The starting design is a 64-residue helical minibinder that lies across the strands and loops of its target, a peptidase inhibitor of family I36 from an unclassified Streptomyces (the sequence may be a single domain of the protein). Every structure and effect described here comes from a model's prediction of the interface, not from measurement.

Target: MQVVRTFMGRAAALAAAAGAAVVLAGSPASASVGGFWSTTCNYGRGCLTLANGSGQGGPVWNLDGCGAGDVQDYFRSGQAHGNRVRVTYVNNTWDEIAPWTSRPLDGNNLAVWVYVYC

Starting design: PEELIEAVIANLSGEEDKEYLRRLFRVVKGDAEGIEALIKMANGEMSPEAFAAFLRENKDRFQQ

Computed backbone of the complex, before any changes:
């Protein structure tokens, strides 16, 4: 389910979630959650599986780290091990993957941002 | 055209809205048609859903 109003409403929710805006207001240096492609979702990692095609190691993007990361792909599903993962799409909607769950994602909507809650 | 999107972003009232548009600008950076579409969306001439459809119809240019 995607919550959409205008491109402005969702950005506000993100700021609230970041509560620790204590870290000074300037744009956070992109603490970029990195990752790697694999055929599997390695234990302990959040993972996003491509809707089509494959990266250099397989179709599963294994997230590495906590916090914000950039992505720019279409994903059909995601798996969160111990950490909740939010995937934000280009139309300012998002899906969340609860800890220890797997779920479908919107593979027709370009994912542009991910947040790994640790 | 990049100056135009920067001016649009500067006129937004919320930091989250600015960051959203900055992120979308990074998606379409270097693509004149994409930047034009983003400006239309930011000005209310194109819905976010229509913008997403535009990107999807051209996904080879905007993926990754």
């Amino acid at each position: 389910m995607q919550v959409v109003r205008t491109f402005m409403g969702r950005a506000a929710a993100l700021a609230a979630a970041a509560g620790a805006a204590v870290v000074l207001a300037g744009s956070p240096a992109s603490a970029s959650v990195g990752g790697f492609w694999s055929t599997t979702c390695n234990y302990g990692r959040g993972c996003l599986t491509l809707a089509n095609g494959s990266g250099q190691g397989g179709p599963v993007w294994n997230l590495d780290g906590c916090g914000a990361g950039d992505v720019q792909d279409y994903f059909r599903s995601g798996q969160a091990h111990g950490n909740r993962v939010r995937v934000t799409y280009v139309n300012n909607t998002w899906d969340e993957i609860a800890p220890w769950t797997s779920r479908p994602l919107d593979g027709n909507n370009l994912a542009v941002w991910v947040y790994v809650y640790c | 055209p990049e100056e135009l999107i920067e001016a649009v972003i500067a006129n937004l009232s919320g930091e989250e809205d600015k960051e959203y548009l900055r992120r979308l600008f990074r998606v379409v950076k270097g693509d004149a048609e994409g930047i034009e579409a983003l400006i239309k969306m930011a000005n209310g001439e194109m819905s976010p859903e229509a913008f997403a459809a535009f990107l999807r119809e051209n996904k080879d240019r905007f993926q990754q």

The binder's helix 2 sets Y20 against the target's F7 and N92, with a hydrogen bond to the backbone of V90. On the same helix, R23 forms a salt bridge with the target's D70 and rests on W113, L24 meets V90, and V27 covers Q72 and V112.

From helix 4, P48 touches the target's N91, F51 and L55 converge on V90, and R56 hydrogen-bonds to the backbone of N108. The binder's K59, F62, Q63 and Q64 follow the target's loop from Q72 to Y74. Each trial mutates the baseline, the best design so far, and is compared with it.

Trial 1 makes D17Y in helix 2, where the aspartate only grazes the target's F7, M8 and A11. The variant is less likely to bind, by the model. It has no reliable pose, and such faint original contacts do little to explain the loss.

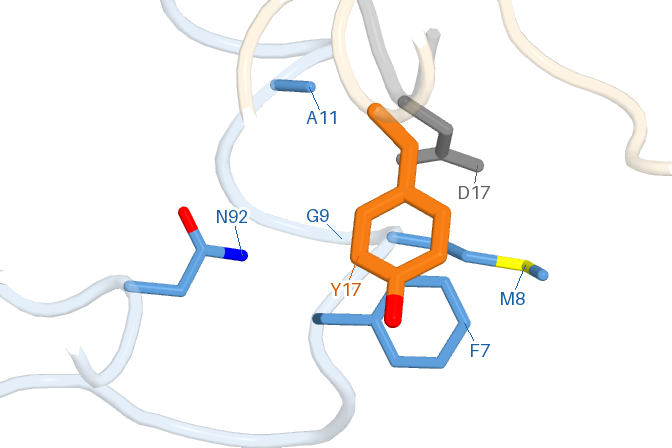
D17Y laid onto the earlier pose, with the old side chain gray, the new one orange, and the target's F7, M8, A11 and N92 blue. In every panel, a dashed line is a polar contact in that particular model; a bond that most other predictions lack is treated as absent in the text.

Trial 2 turns to helix 4 with E49S, replacing a glutamate that brushes the target's N91. This mutation is expected to reduce affinity. The model cannot place the variant with confidence; serine may be too short to reach N91, or the negative charge may matter.

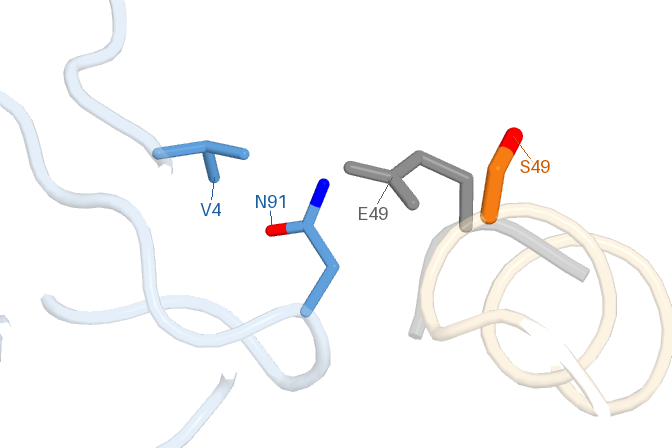
E49S on the earlier pose, near the target's V4 and N91.

In trial 3, M41F changes a helix 3 methionine that lightly touches the target's F7. A weaker binder is expected, and no dependable pose emerges. A rigid ring might fit poorly where a flexible chain sat, though the contacts cannot confirm this.

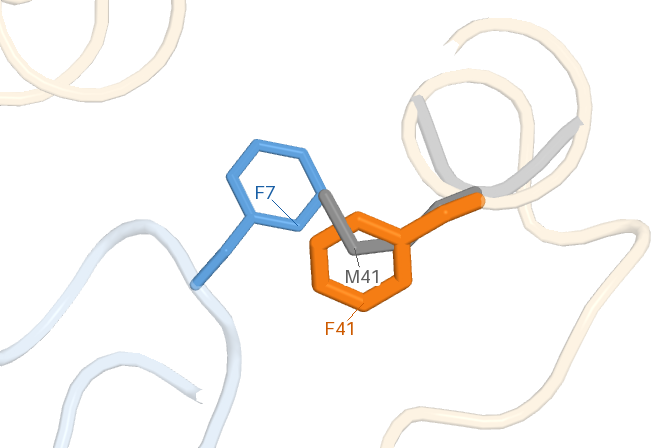
M41F on the earlier pose, beside the target's F7.

Trial 4 combines R22A and E49Y. R22, in helix 2, has no lasting contact with the target, while E49 skims its N91. Together the mutations are expected to reduce affinity. The pose is uncertain, and although position 49 again loses its acid, either change could be responsible.

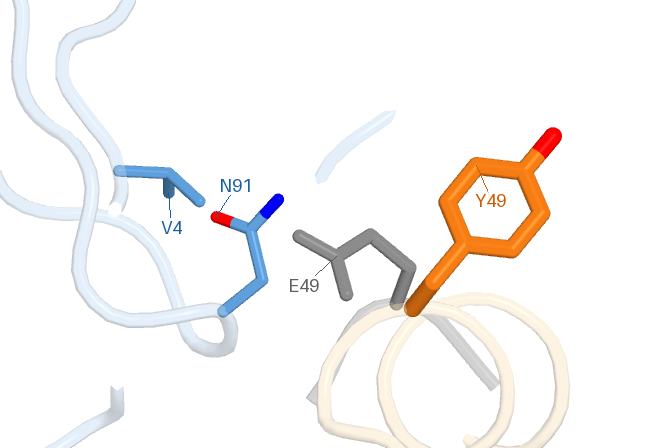
E49Y on the earlier pose, with the target's V4 and N91.

Trial 5 pairs E16W with K59I. E16, in helix 2, makes no consistent target contact, and K59 lies against the target's Y74. By the model, this variant is less likely to bind, and it lacks a convincing pose. Isoleucine may not reproduce the way lysine's long chain rests on the ring, but the bulky tryptophan is also a suspect.

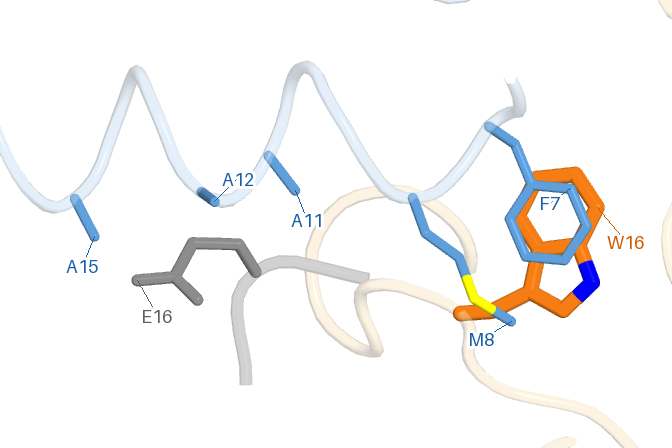
E16W on the earlier pose, near the target's F7, M8, A11, A12 and A15.

Trial 6 makes E49D, shortening by one carbon the glutamate at the edge of the target's N91. The mutation is expected to enhance affinity, and it enters the baseline. The pose shifts, and D49 hydrogen-bonds to N91. Aspartate keeps the carboxylate that serine and tyrosine lack, and its shorter chain probably holds that group more steadily against the asparagine's amide.

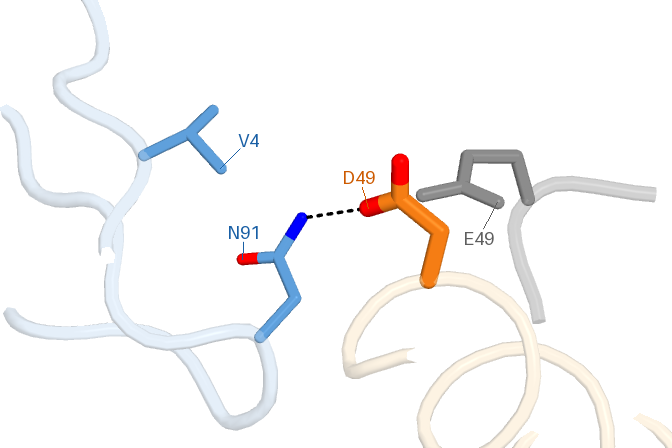
E49D beside the target's V4 and N91.

Trial 7 tests F62L at the end of helix 4, where the phenylalanine's backbone hydrogen-bonds to the target's Q72. The variant is far less likely to bind, by the model, and has no trustworthy pose. Leucine offers the same backbone atoms, so that bond alone does not explain the result. The ring may brace the binder's own structure and keep its tail in position.

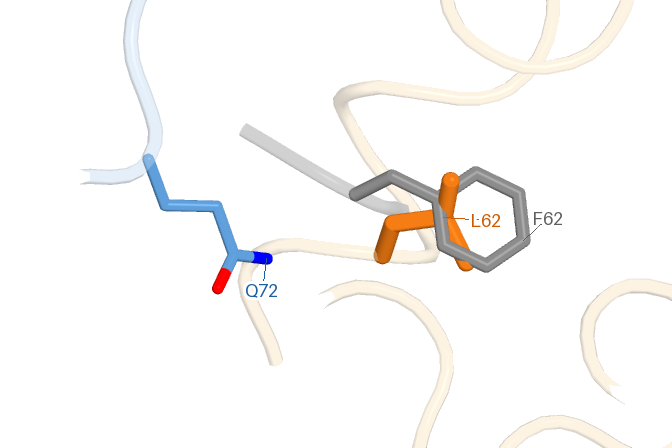
F62L on the earlier pose, next to the target's Q72.

In trial 8, L55I replaces a helix 4 leucine that sits on the target's V90. The result is expected to be a stronger binder and becomes the baseline. I55 now packs against the target's L110. As the pose adjusts, the binder's E19 gains contact with W113, and R23 picks up the salt bridge to D70 that it had in the starting design. Moving the side chain's branch point seems to reseat the binder, with benefits reaching as far as helix 2.

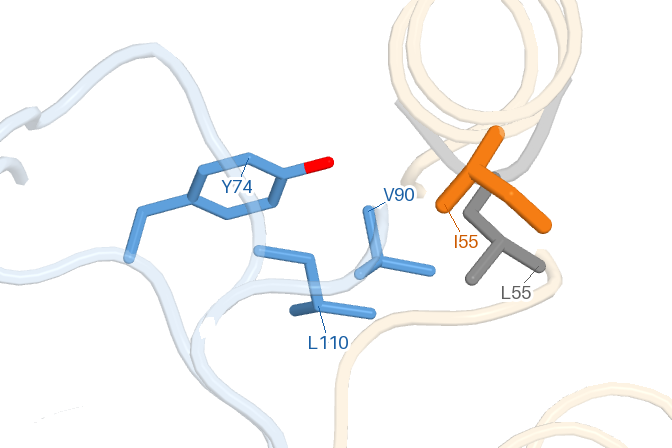
L55I among the target's Y74, V90 and L110.

Trial 9 brings together E16V and Q63I. In the current baseline, E16 lies against the target's R5 and forms a salt bridge with it, while Q63 hydrogen-bonds to D73 and touches D73 and Y74. The pair is expected to reduce affinity. The binder takes a different pose, with V16 making no lasting contact and I63 resting on the target's Y74 and L110. The new greasy contact apparently fails to repay two lost polar interactions, whose separate costs are unknown.

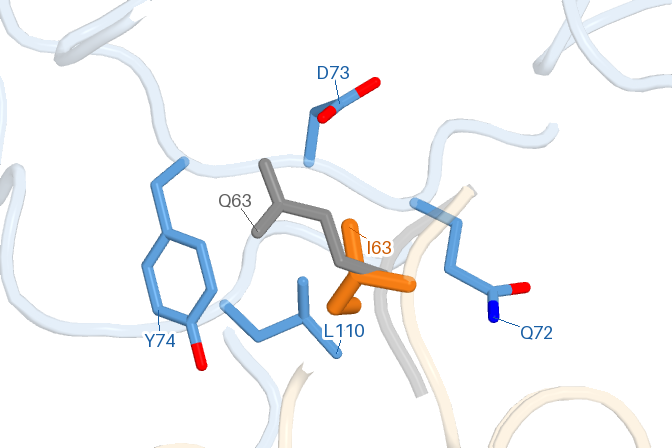
Q63I with the old binder laid onto the new pose, near the target's Q72, D73, Y74 and L110.

Trial 10 enlarges a ring with Y20W. The tyrosine touches the target's F7, V90 and N92 and hydrogen-bonds to the backbones of V90 and N92. The variant is more likely to bind, by the model, so W20 is carried forward. Tryptophan keeps the bond to V90 and covers V90, N91 and N92, and a shift in pose brings the binder's V27 onto L110. The broader ring and the added packing may outweigh the lost bond to N92.

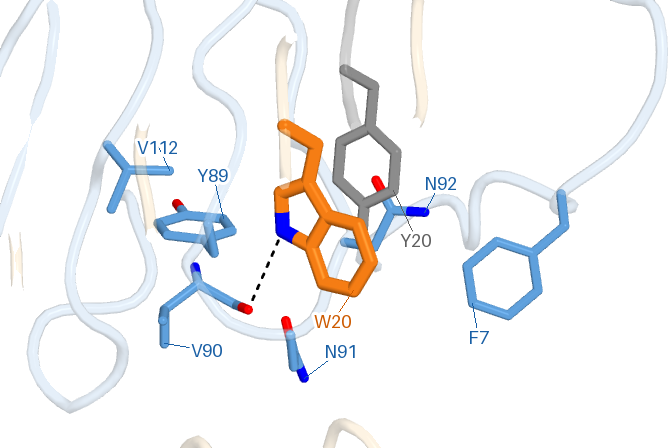
Y20W with the target's F7, Y89, V90, N91, N92 and V112.

Trial 11 applies W20Y and A42V. W20 is bonded to the target's V90 backbone and spread over V90 to N92, while A42, in helix 3, has no regular target contact. This combination is expected to enhance affinity and is the new baseline. In a shifted pose, Y20 recovers both backbone bonds and its contact with F7, and V42 just reaches the target's F7 and L14.

The design differs from the trial 8 baseline only by A42V, so the valine accounts for the gain over that design. Its contacts are too light to explain much, and it may act through the binder's own packing. Tryptophan is not tested alongside it.

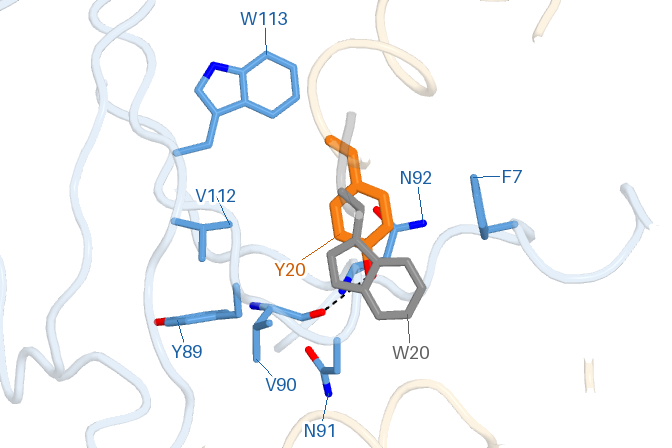
W20Y with the target's F7, Y89, V90, N91, N92 and W113.

Trial 12 makes P1Q at the binder's N-terminus, where the proline has no steady partner on the target. A weaker binder is expected. The pose moves, but the glutamine finds no partner either, so the contacts leave this result unexplained.

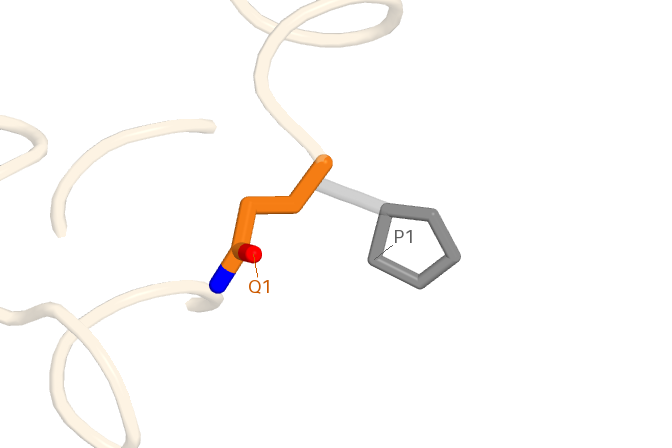
P1Q with the old binder laid onto the new pose, and no target residue close enough to draw.

In trial 13, V27A trims a helix 2 valine that packs against the target's Q72 and L110. The mutation is expected to reduce affinity sharply. No reliable pose remains, which suggests that valine's two methyl groups fill a space that alanine leaves open.

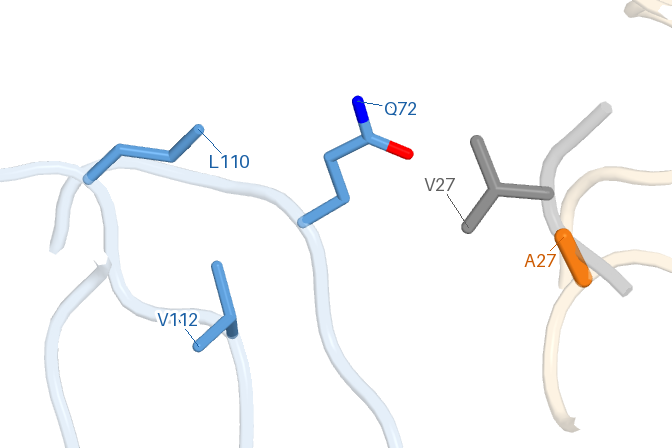
V27A near the target's Q72, L110 and V112.

Trial 14 makes F51A, removing the helix 4 ring that rests on the target's V90. By the model, the variant is much less likely to bind, and its placement is uncertain. Phenylalanine probably buries V90 and supports the neighboring binder side chains, neither of which a lone methyl group can do well.

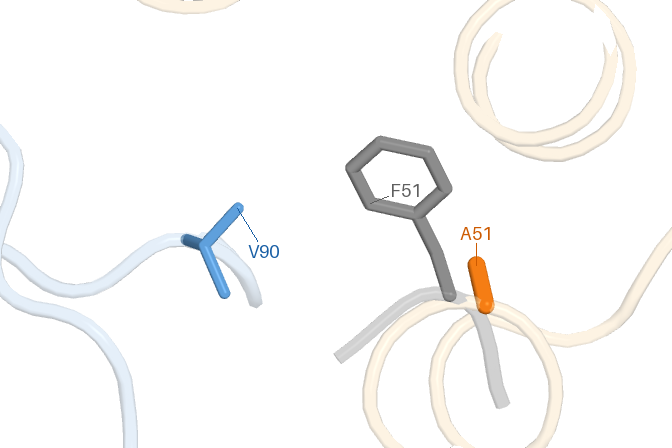
F51A on the earlier pose, facing the target's V90.

Trial 15 combines D17Y and F25L, both in helix 2. D17 now touches the target's F7 and forms a salt bridge with R10, whereas F25 has no consistent target contact. The variant is expected to be a stronger binder, and both mutations join the baseline. Y17 only brushes the target's N92, and L25 still has no partner. However, the pose shifts, and the binder's R26 gains hydrogen bonds to Q72 and the backbone of V112.

The benefit may therefore come from repositioning helix 2. D17Y alone was unfavorable in trial 1, but the surrounding design has changed since then, so the credit cannot simply go to F25L.

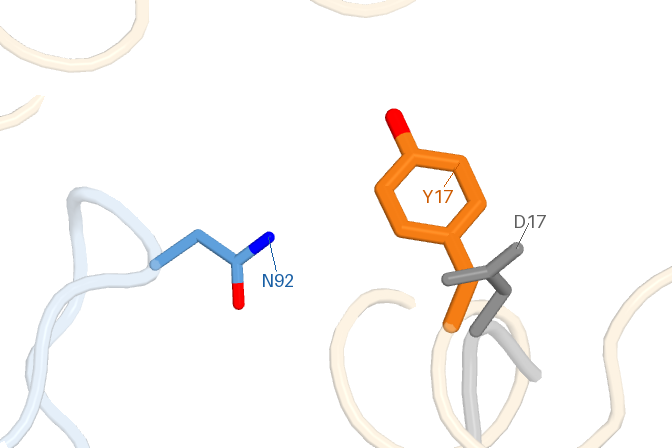
D17Y with the old binder laid onto the new pose, near the target's N92.

Trial 16 introduces E19I and A52I. E19, in helix 2, lies on the target's W113, and A52, in helix 4, sits against N91. The pair is expected to reduce affinity greatly. I19 loses touch with the target, while I52 contacts V90 and N91.

As the pose moves, the binder's V27 gains a backbone bond to Q72 and contact with V112. Yet the salt bridges from the binder's E16 to R86 and R23 to D70 are lost, as is Y20's packing on V90. The larger residue at 52 may wedge the surfaces apart, though E19I could equally unsettle helix 2.

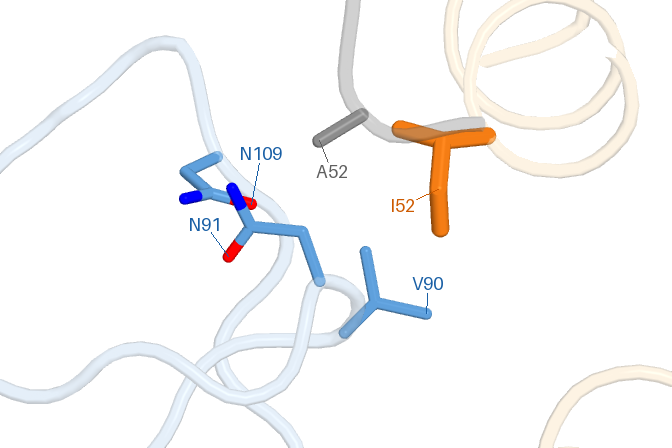
A52I beside the target's V90, N91 and N109.

Trial 17 replaces two rings through Y20L and F62D. Y20 bonds to the target's backbone at V90 and N92 and touches those residues and W113; F62 makes its backbone bond to Q72. A far weaker binder is expected, and the model finds no convincing pose. Leucine lacks the side-chain hydrogen-bond donor that tyrosine and tryptophan share. Still, losing F62 alone was very costly in trial 7, so the contribution of Y20L is unclear.

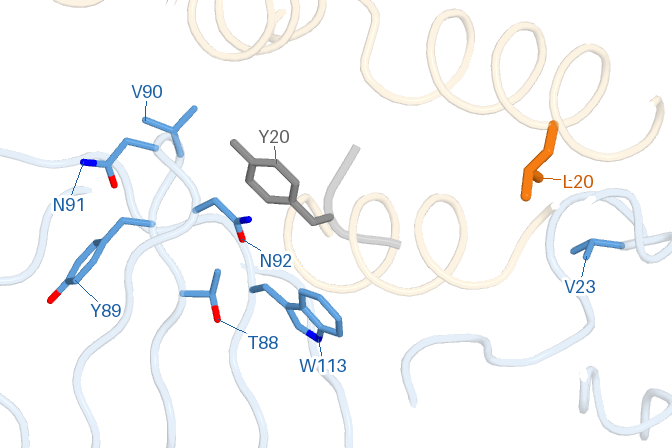
Y20L on the earlier pose, near the target's T88, Y89, V90, N91, N92 and W113.

Trial 18 reverses a charge with E16K. The glutamate forms a salt bridge with the target's R86 and leans on W113. The variant is far less likely to bind, by the model, and has no dependable pose. Lysine presumably turns attraction to the arginine into repulsion, consistent with the losses in both earlier variants that removed this acid.

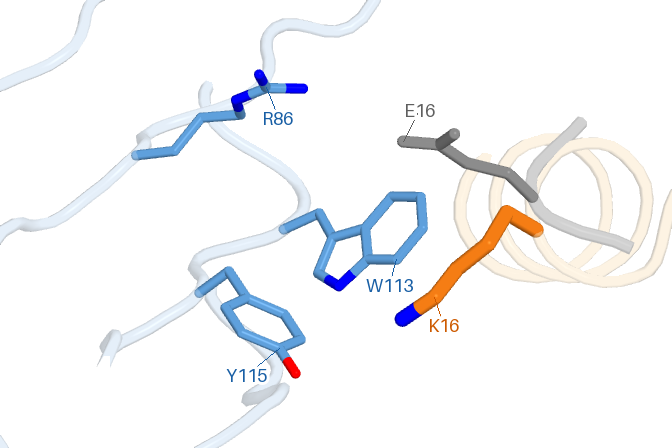
E16K on the earlier pose, with the target's R86, W113 and Y115.

The best design overall is the one from trial 15, which carries D17Y, F25L, A42V, E49D and L55I. It is expected to be a far stronger binder than the starting design, and its interface is predicted with confidence.

Final design: PEELIEAVIANLSGEEYKEYLRRLLRVVKGDAEGIEALIKMVNGEMSPDAFAAFIRENKDRFQQ

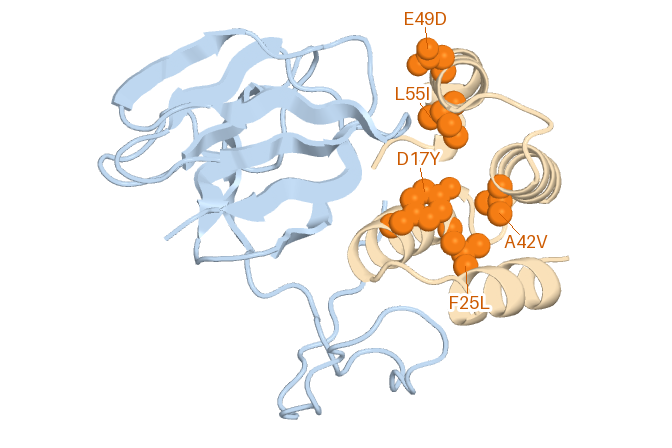
The whole final complex, with the target pale blue, the binder pale orange, and the side chains that differ from the start as orange spheres.

For this target, the predictions favor a well-filled hydrophobic center over its V90, L110 and V112. The binder supplies this with L24, V27, F51 and I55, and isoleucine is preferred to leucine at 55. Position 20 suits an aromatic hydrogen-bond donor, tyrosine or tryptophan, that can reach the target's backbone at V90.

Around that center, the predictions favor matched polar groups: an acid at binder position 16 for the target's R86, arginines at 23 and 26 for D70, and a short acid at 49 for N91. The binder's E19 rests on W113 and R56 bonds to N108, while K59 through Q64 hold the target's Q72 to Y74 loop, with phenylalanine preferred at 62.

By the model, the changes to avoid are shrinking V27 or F51, removing the F62 ring, and putting a positive charge at 16. Hydrophobic replacements at 19, 52, 59 and 63 also fare poorly, although each was tested only together with another mutation.